# Mutation by mutation through a nanobody against a Bosea blue copper protein

The starting design was a 121-residue nanobody (VHH) modelled against a blue (type 1) copper domain-containing protein from Bosea. All structures and binding effects described here were computed, and none was measured.

Target sequence: MIRTGAFVAALLAGLSPAWAKEVTVTQKGQQFNPRTLTLKVGDEIVFLNDDTGTHNVFSESPGNAFDLKAQRPGTRTNVTFSSAGQVDVRCAIHPTMRLSVTVE

Starting nanobody: EVQLVESGGGLVQPGGSLTLSCAASGSGYELNTGAWYRQAPGKKRELVAGIGADGRATYMDSVKGRFTISRDNAKNSVYLQMNSLRAEDTAVYYCTANFLNLLTNRIGQYWGQGTLVTVSS

In silico complex, binder last:
């Protein structure tokens, strides 16, 4: 198995380190809950749409850019935050929905 | 399991051009966003260019007008066209990309091993 050599950079992409944490952020009441969050590099957010309407979750922040596209009620999607910095997470459908993530 | 492989680096004279390529292996993944970073000896790794899911590109100031990032969704690939190269562009260039795993609905980030670009007269 992987074990030797080369490697560890060859580790399993898409998996968090064993010490990384996973934090749930909900979309409810047309806002992210919580609205601010601090993570360490390698932590994940699970975005859960706990509203009755569709939302979106995206970031254009350098190093942590992603777009979850349409998130129907009940959808869960995990995103790993792999770069230190300030991340501004938004919804393209509801412009007032913002989540500020600081990644250290 | 996705592996990103960079290619296209090498030695080039000032004013020259190189095209870096970054290709993902594996199936069941969809390219979400991509970026190129670089790290020169003794310096911190810095973001050179990024490209979003909709194809919008962003660039660091010192490379605007000289570098172009692009993507090919069918090949799960990201490219960096580098023109008018200067000595200060010498660095190891790393591709990174986020992929959606279509089976697990997780987005994760992957990094290549780096390709050296040397600009020297």
């Amino acid at each position: 198995m992987i074990r030797t050599g080369a490697f560890v950079a060859a580790l399993l992409a898409g998996l968090s380190p064993a010490w990384a944490k996973e934090v749930t952020v909900t979309q409810k009441g047309q806002q992210f809950n919580p609205r601010t969050l601090t993570l360490k590099v390698g932590d994940e957010i699970v975005f859960l749409n706990d509203d009755t309407g569709t939302h979106n979750v995206f970031s254009e922040s350098p190093g942590n850019a992603f777009d979850l596209k349409a998130q129907r009620p009940g959808t869960r999607t995990n995103v790993t935050f792999s770069s230190a910095g300030q991340v501004d997470v938004r919804c393209a459908i509801h412009p007032t929905m913002r989540l500020s993530v600081t990644v250290e | 399991e996705v592996q990103l492989v960079e290619s296209g680096g090498g030695l080039v004279q000032p004013g020259g051009s190189l095209t870096l390529s970054c290709a993902a292996s594996g199936s069941g993944y969809e390219l979400n966003t991509g970026a190129w970073y670089r790290q020169a000896p003794g310096k911190k790794r810095e973001l050179v260019a990024g490209i979003g899911a909709d194809g919008r590109a962003t660039y660091m100031d010192s490379v605007k007008g000289r570098f172009t990032i692009s993507r090919d969704n069918a090949k799960n690939s990201v490219y960096l066209q580098m023109n008018s190269l200067r000595a200060e562009d010498t660095a190891v260039y790393y591709c990174t990309a986020n992929f959606l795993n279509l089976l697990t609905n997780r987005i994760g980030q992957y990094w290549g091993q780096g390709t050296l670009v040397t600009v020297s007269s």

Residues are numbered sequentially along each chain, without an antibody scheme. The binder's CDR3 lay along a target strand: N105 hydrogen-bonded to target R76 and T77, R106 formed salt bridges with target E22 and E44, and I107 paired its backbone with target N78 and T80. Binder Q109 met target S82, and binder Y110 rested on target A13.

CDR1 faced a target loop, with binder E30, N32 and T33 contacting the stretch from A65 to K69. Binder R56 in CDR2 paired with target E60, and framework residue L47 touched target P62. Each trial mutated the current lead, meaning the best binder design up to that point.

## Trial 1: R106E

The R106E variant was predicted to bind the target less strongly than the starting design. In CDR3, R106 had formed salt bridges with target E22 and E44 while lying against N78. Glutamate probably turned that attraction into repulsion, and the variant could not be placed reliably on the target. Arginine stayed.

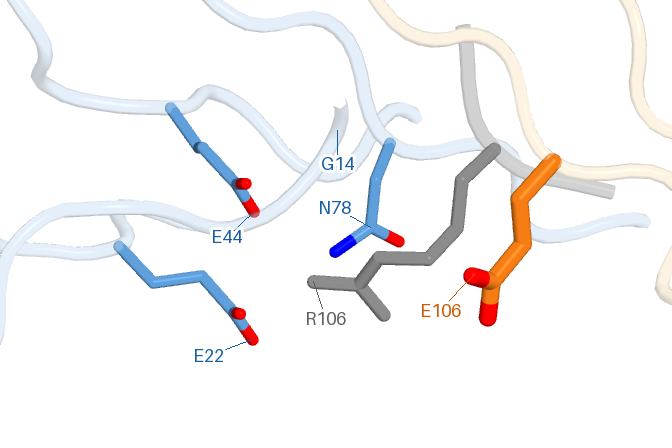
R106E laid onto the earlier pose, with the old side chain gray, the new one orange, and target residues including E22, E44 and N78 blue. Throughout, dashed lines are the polar contacts of just the one model drawn; the description keeps to bonds found in a majority of the models.

## Trial 2: I107E

In the modelled complex, I107E was an affinity-reducing mutation. Binder I107 had rested its side chain on target L68 while its backbone hydrogen-bonded to N78 and T80. No dependable pose emerged with glutamate. It has the same backbone groups, so the likely problem was the cost of moving a charge out of water and against a hydrophobic surface.

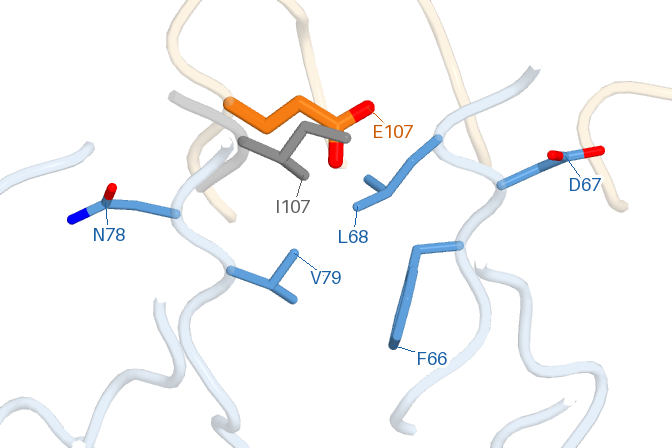
I107E overlaid on the earlier pose, near target F66, L68, N78 and V79.

## Trial 3: N105D

For N105D, the computed binding verdict was unfavorable. Binder N105 in CDR3 had hydrogen-bonded to the target's R76 backbone and to T77, whereas the variant's placement was uncertain. Aspartate has nearly the shape of asparagine but carries a charge and lacks the amide's hydrogen-bond donor, which suggested that shape alone was not enough here.

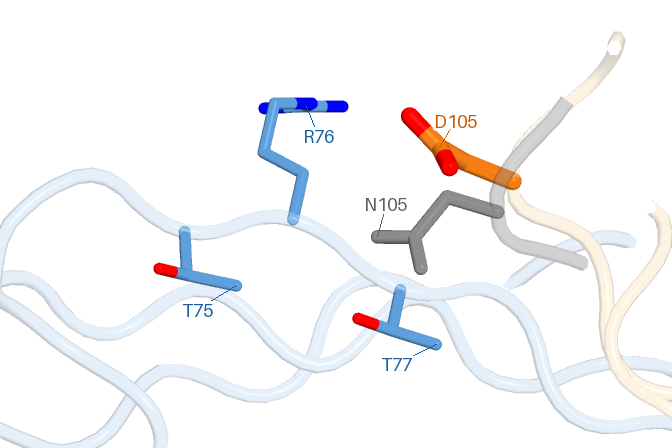
N105D beside target T75, R76 and T77.

## Trial 4: N105T

The N105T variant appeared, in the prediction, to bind less strongly than the current lead, which was still the starting design. Threonine is neutral and polar, but it is shorter than asparagine and branches close to the backbone. It may have been unable to reproduce the hydrogen bonds to target R76 and T77, although there was no trustworthy pose in which to check.

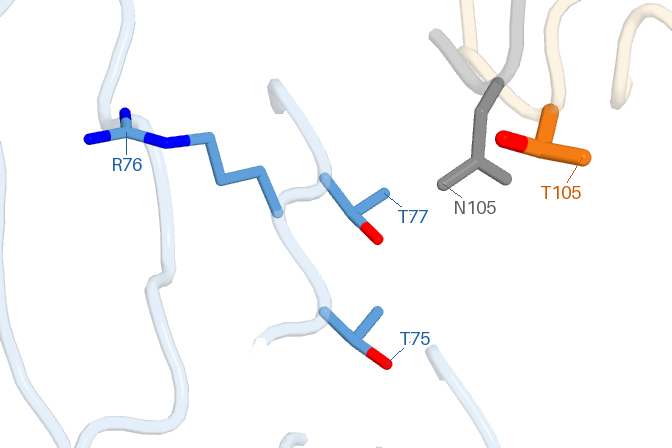
N105T superimposed on the earlier pose, with target T75, R76 and T77.

## Trial 5: N32Y

N32Y lowered the binder's predicted affinity for the target. N32 in CDR1 had hydrogen-bonded to the backbone of target D67, and the tyrosine variant had no well-defined binding position. A backbone contact calls for a close approach, and a large aromatic ring plausibly could not fit where the small amide had been.

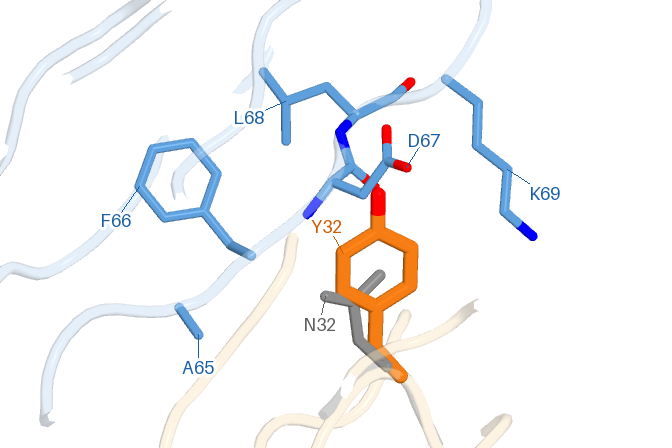
N32Y laid onto the earlier pose, alongside target residues A65 to K69.

## Trial 6: G34A

Looking at G34A, the predicted effect on binding was favorable. Neither glycine nor alanine at this CDR1 position made a lasting target contact, but elsewhere binder N105 gained a backbone-to-backbone hydrogen bond with target N78. Alanine restricts the backbone more than glycine does, so it may have helped indirectly by steadying the nanobody. The G34A variant became the current lead.

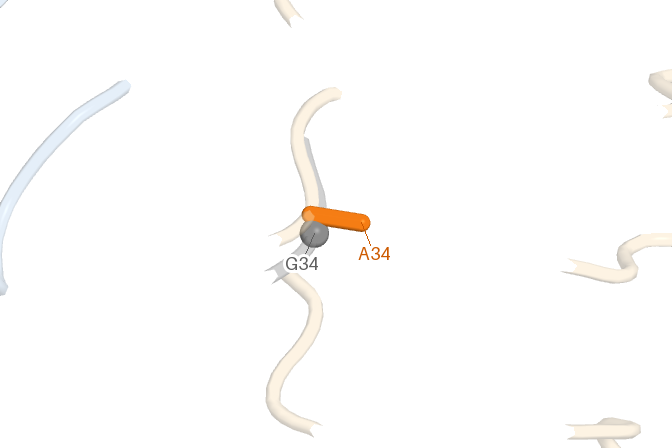
G34A, with no target residue close enough to be drawn.

## Trial 7: Q109H

The Q109H variant was expected to bind far less strongly than the current lead. In that lead, Q109 in CDR3 hydrogen-bonded to the backbone of target G63 and leaned on S82. Histidine left the binding geometry unresolved. Its ring can form hydrogen bonds, but it probably could not match the reach and flexibility of glutamine.

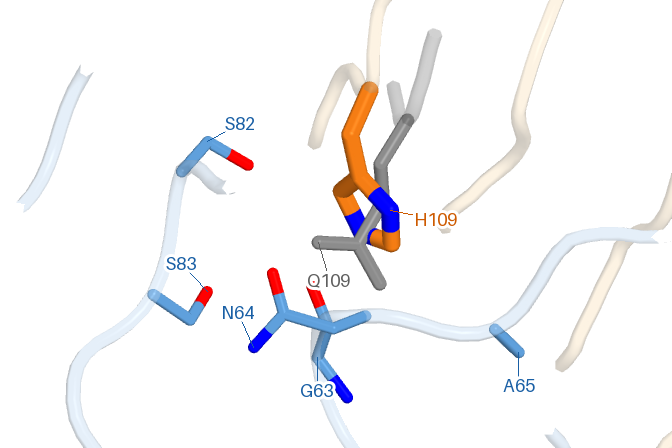
Q109H among target G63, N64, A65, S82 and S83.

## Trial 8: F99L

For the modelled complex, F99L was an affinity-enhancing mutation. This CDR3 position had no persistent contact with the target before or after, although the nanobody's pose shifted. A smaller hydrophobic side chain might have let the loop settle differently, but the contacts did not explain the gain. F99L joined G34A in the current lead.

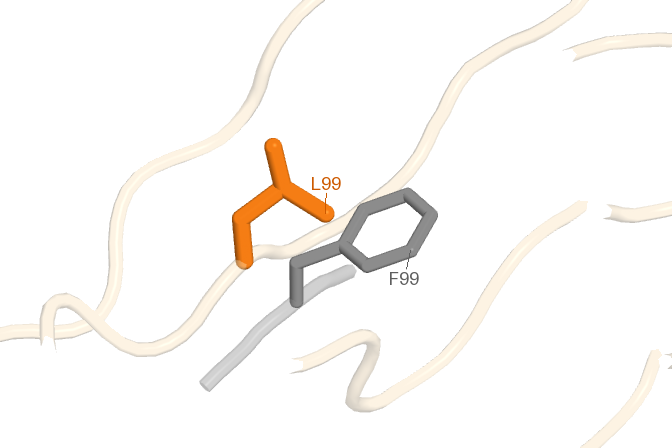
F99L, with no target residue near enough to appear.

## Trial 9: N32H

The computed verdict on N32H was strongly unfavorable. Binder N32 still hydrogen-bonded to the target's D67 backbone in the lead, and no convincing arrangement was found with histidine. Both histidine and tyrosine offer polar groups on rigid rings, so their results together suggested that this CDR1 contact depended on the compact geometry of asparagine.

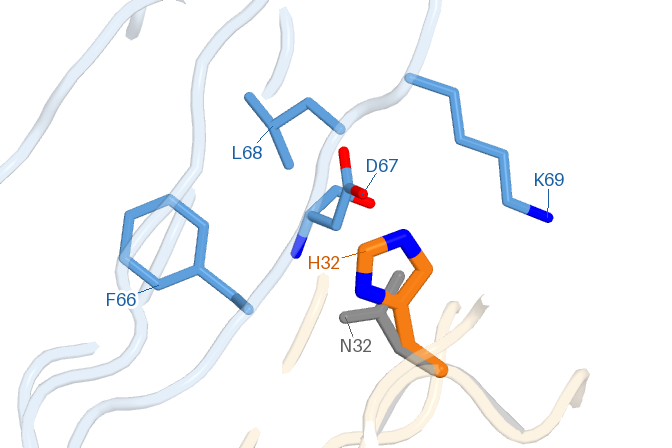
N32H overlaid on the earlier pose, next to target F66, D67, L68 and K69.

## Trial 10: T33I

The T33I variant was predicted to bind much more weakly than the current lead. T33 in CDR1 had hydrogen-bonded to the backbone of target A65 and nestled against A65 and F66. Isoleucine keeps threonine's branching but trades its hydroxyl for extra hydrocarbon. The variant lacked a reliable pose, and either the missing hydroxyl or the added bulk could have been responsible.

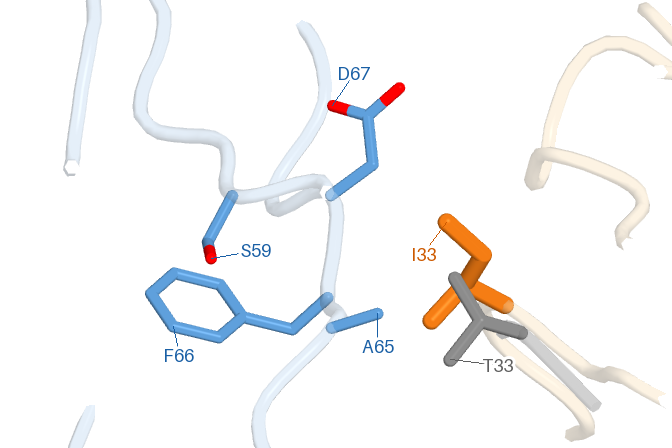
T33I with target S59, A65, F66 and D67.

## Trial 11: N105F

N105F sharply reduced the modelled affinity. By this stage, binder N105 hydrogen-bonded to the target's R76 backbone and to T77, sat against T77, and paired its own backbone with N78. With phenylalanine, the complex was poorly defined. Its bulky ring cannot replace an amide's hydrogen bonds and may also have crowded the neighboring backbone pairing.

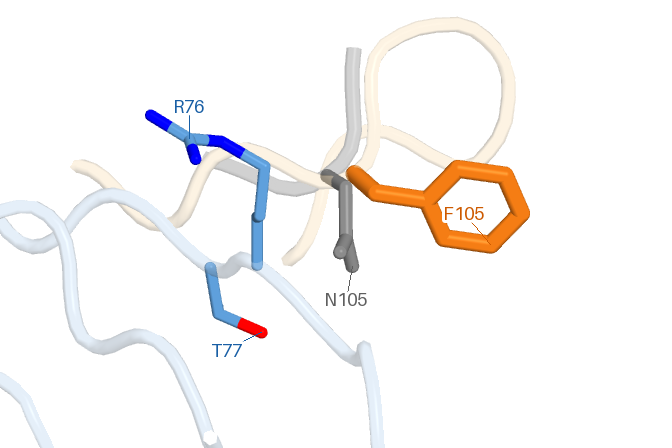
N105F beside target R76 and T77.

## Trial 12: Q109L

For Q109L, the predicted binding verdict was unfavorable. Leucine kept the packing against target S82, but the hydrogen bonds that binder Q109 now made to the G63 backbone and to S83 were lost, and the pose moved. This suggested that touching S82 was only part of glutamine's contribution and that its polar tip mattered too.

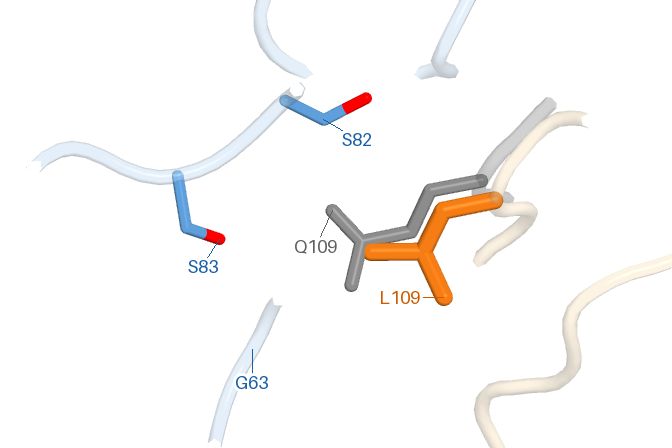
Q109L near target G63, S82 and S83.

## Trial 13: N105L

According to the prediction, the N105L variant bound far less strongly than the current lead. Leucine is close to asparagine in size and branching, but its side chain cannot hydrogen-bond to target R76 or T77. The variant found no clear seat on the target. That made bulk alone a less likely explanation for the phenylalanine result and pointed toward the lost amide.

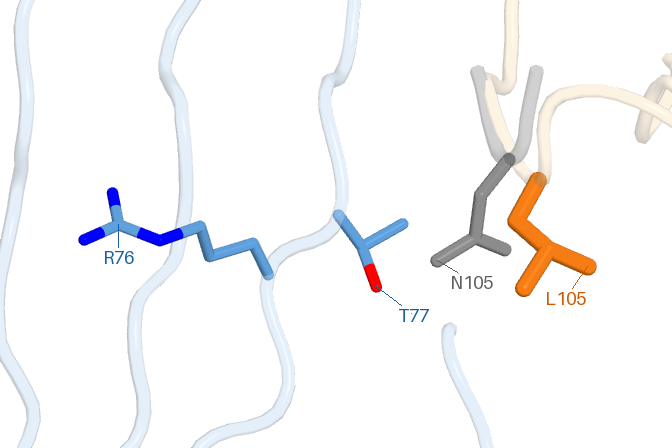
N105L next to target R76 and T77.

## Trial 14: Q109R

In the computed complex, Q109R was a strongly affinity-reducing mutation. Binder Q109 had linked target G63 with S82 and S83, and the arginine variant could not be positioned with confidence. Arginine is a good hydrogen-bond donor, but it is longer and positively charged, which may have suited these uncharged partners poorly. Glutamine stayed in the lead.

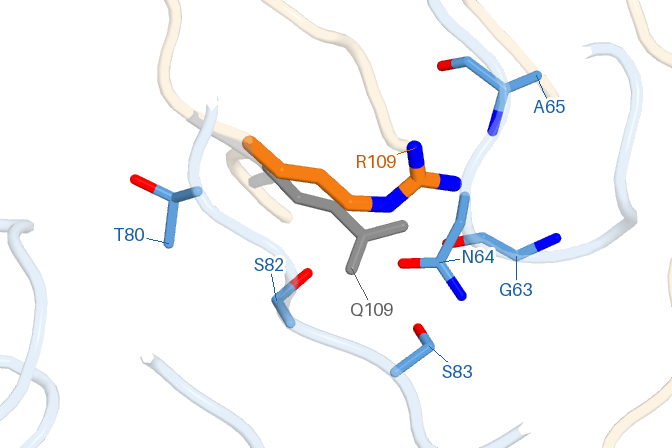
Q109R among target G63, N64, A65, T80, S82 and S83.

## Trial 15: R106Y

Looking at R106Y, the predicted effect on binding was very unfavorable. Binder R106 had paired with target E22 and E44 and rested on N78, while the variant gave no credible pose. Tyrosine can supply packing surface but no salt bridge. Since a neutral residue and an acidic one had both lost ground, positive charge seemed important here.

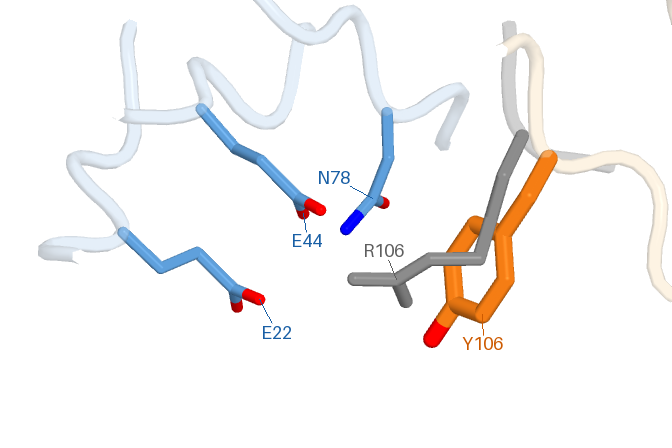
R106Y superimposed on the earlier pose, with target E22, E44 and N78.

## Trial 16: N105I

The N105I variant was computed to bind much less strongly than the current lead. Isoleucine removed the amide facing target R76 and T77, and the binding mode became uncertain. It is nonpolar like leucine and branched near the backbone like threonine. Its result fit the same inference as the other replacements: this site favored a neutral amide of asparagine's shape.

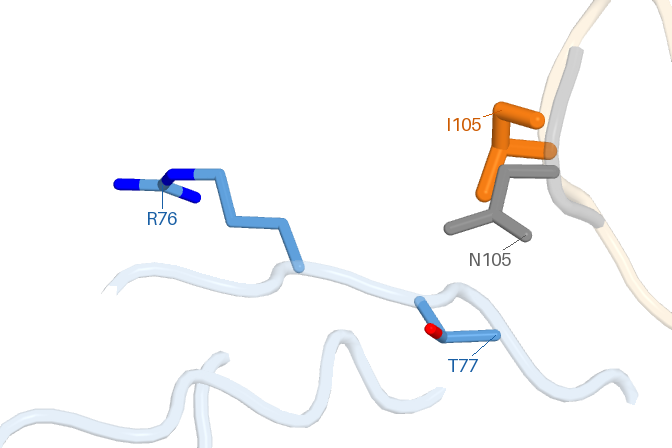
N105I alongside target R76 and T77.

## Trial 17: I107L

I107L raised the binder's predicted affinity for the target. Isoleucine in the lead had touched target L68 and V79, whereas leucine touched F66 and V79 in a shifted pose. The backbone hydrogen bonds to target N78 and T80 were preserved. Moving the branch one carbon outward probably fit this hydrophobic patch better, and I107L was carried forward with G34A and F99L.

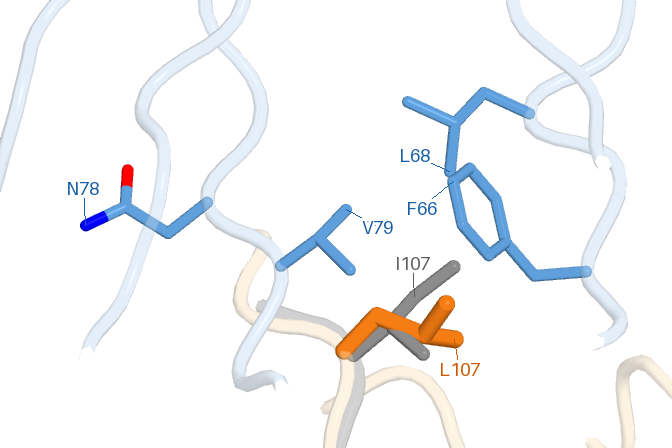
I107L with target F66, L68, N78 and V79.

## Trial 18: L107E

The modelled binding verdict on L107E was strongly unfavorable. Binder L107 had sat against target F66 and V79 while pairing its backbone with N78 and T80, and glutamate yielded no reliable complex. As with I107E, the likely cause was a charge placed against nonpolar side chains. Leucine was retained.

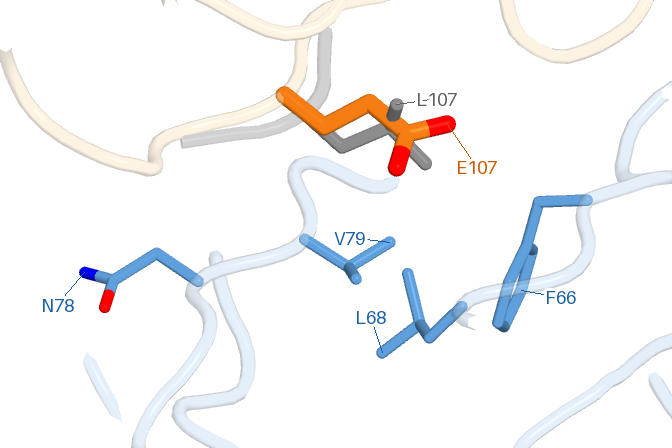
L107E laid onto the earlier pose, near target F66, L68, N78 and V79.

## The best design and what the target wants

The best design overall was G34A+F99L+I107L. It was predicted to bind far better than the start, with moderate confidence in the modelled interface.

Final nanobody: EVQLVESGGGLVQPGGSLTLSCAASGSGYELNTAAWYRQAPGKKRELVAGIGADGRATYMDSVKGRFTISRDNAKNSVYLQMNSLRAEDTAVYYCTANLLNLLTNRLGQYWGQGTLVTVSS

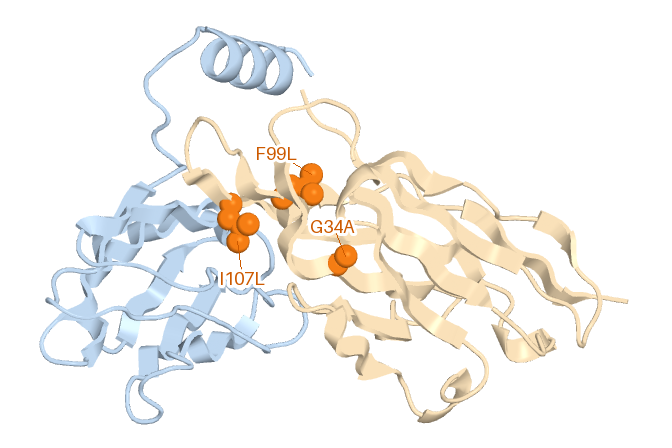
The whole final complex, with the target pale blue, the binder pale orange, and the side chains of G34A+F99L+I107L as orange spheres.

The predictions favored a CDR3 that paired its backbone with the target strand at N78 and T80 and matched each side chain to its surroundings. On the binder, that meant asparagine at 105 for target R76 and T77, positively charged arginine at 106 for E22 and E44, and a hydrophobic residue at 107, preferably leucine, for F66 and V79. Glutamine was favored at binder position 109, where it reached target G63, S82 and S83.

In CDR1, the predictions favored small polar side chains, with binder N32 and T33 bonding to the target backbone at D67 and A65. Binder N98 in CDR3 also bonded to the A65 backbone in the final model, and binder E30 and R56 kept their salt bridges to target K69 and E60, though these positions were never varied. Alanine at binder position 34 and leucine at 99 helped without steady target contact, so residues behind the interface mattered as well.

The changes to avoid in the binder, by these predictions, were rings at 32, isoleucine at 33, loss of the positive charge at 106, glutamate at 107, and any of the tested replacements for the amides at 105 and 109.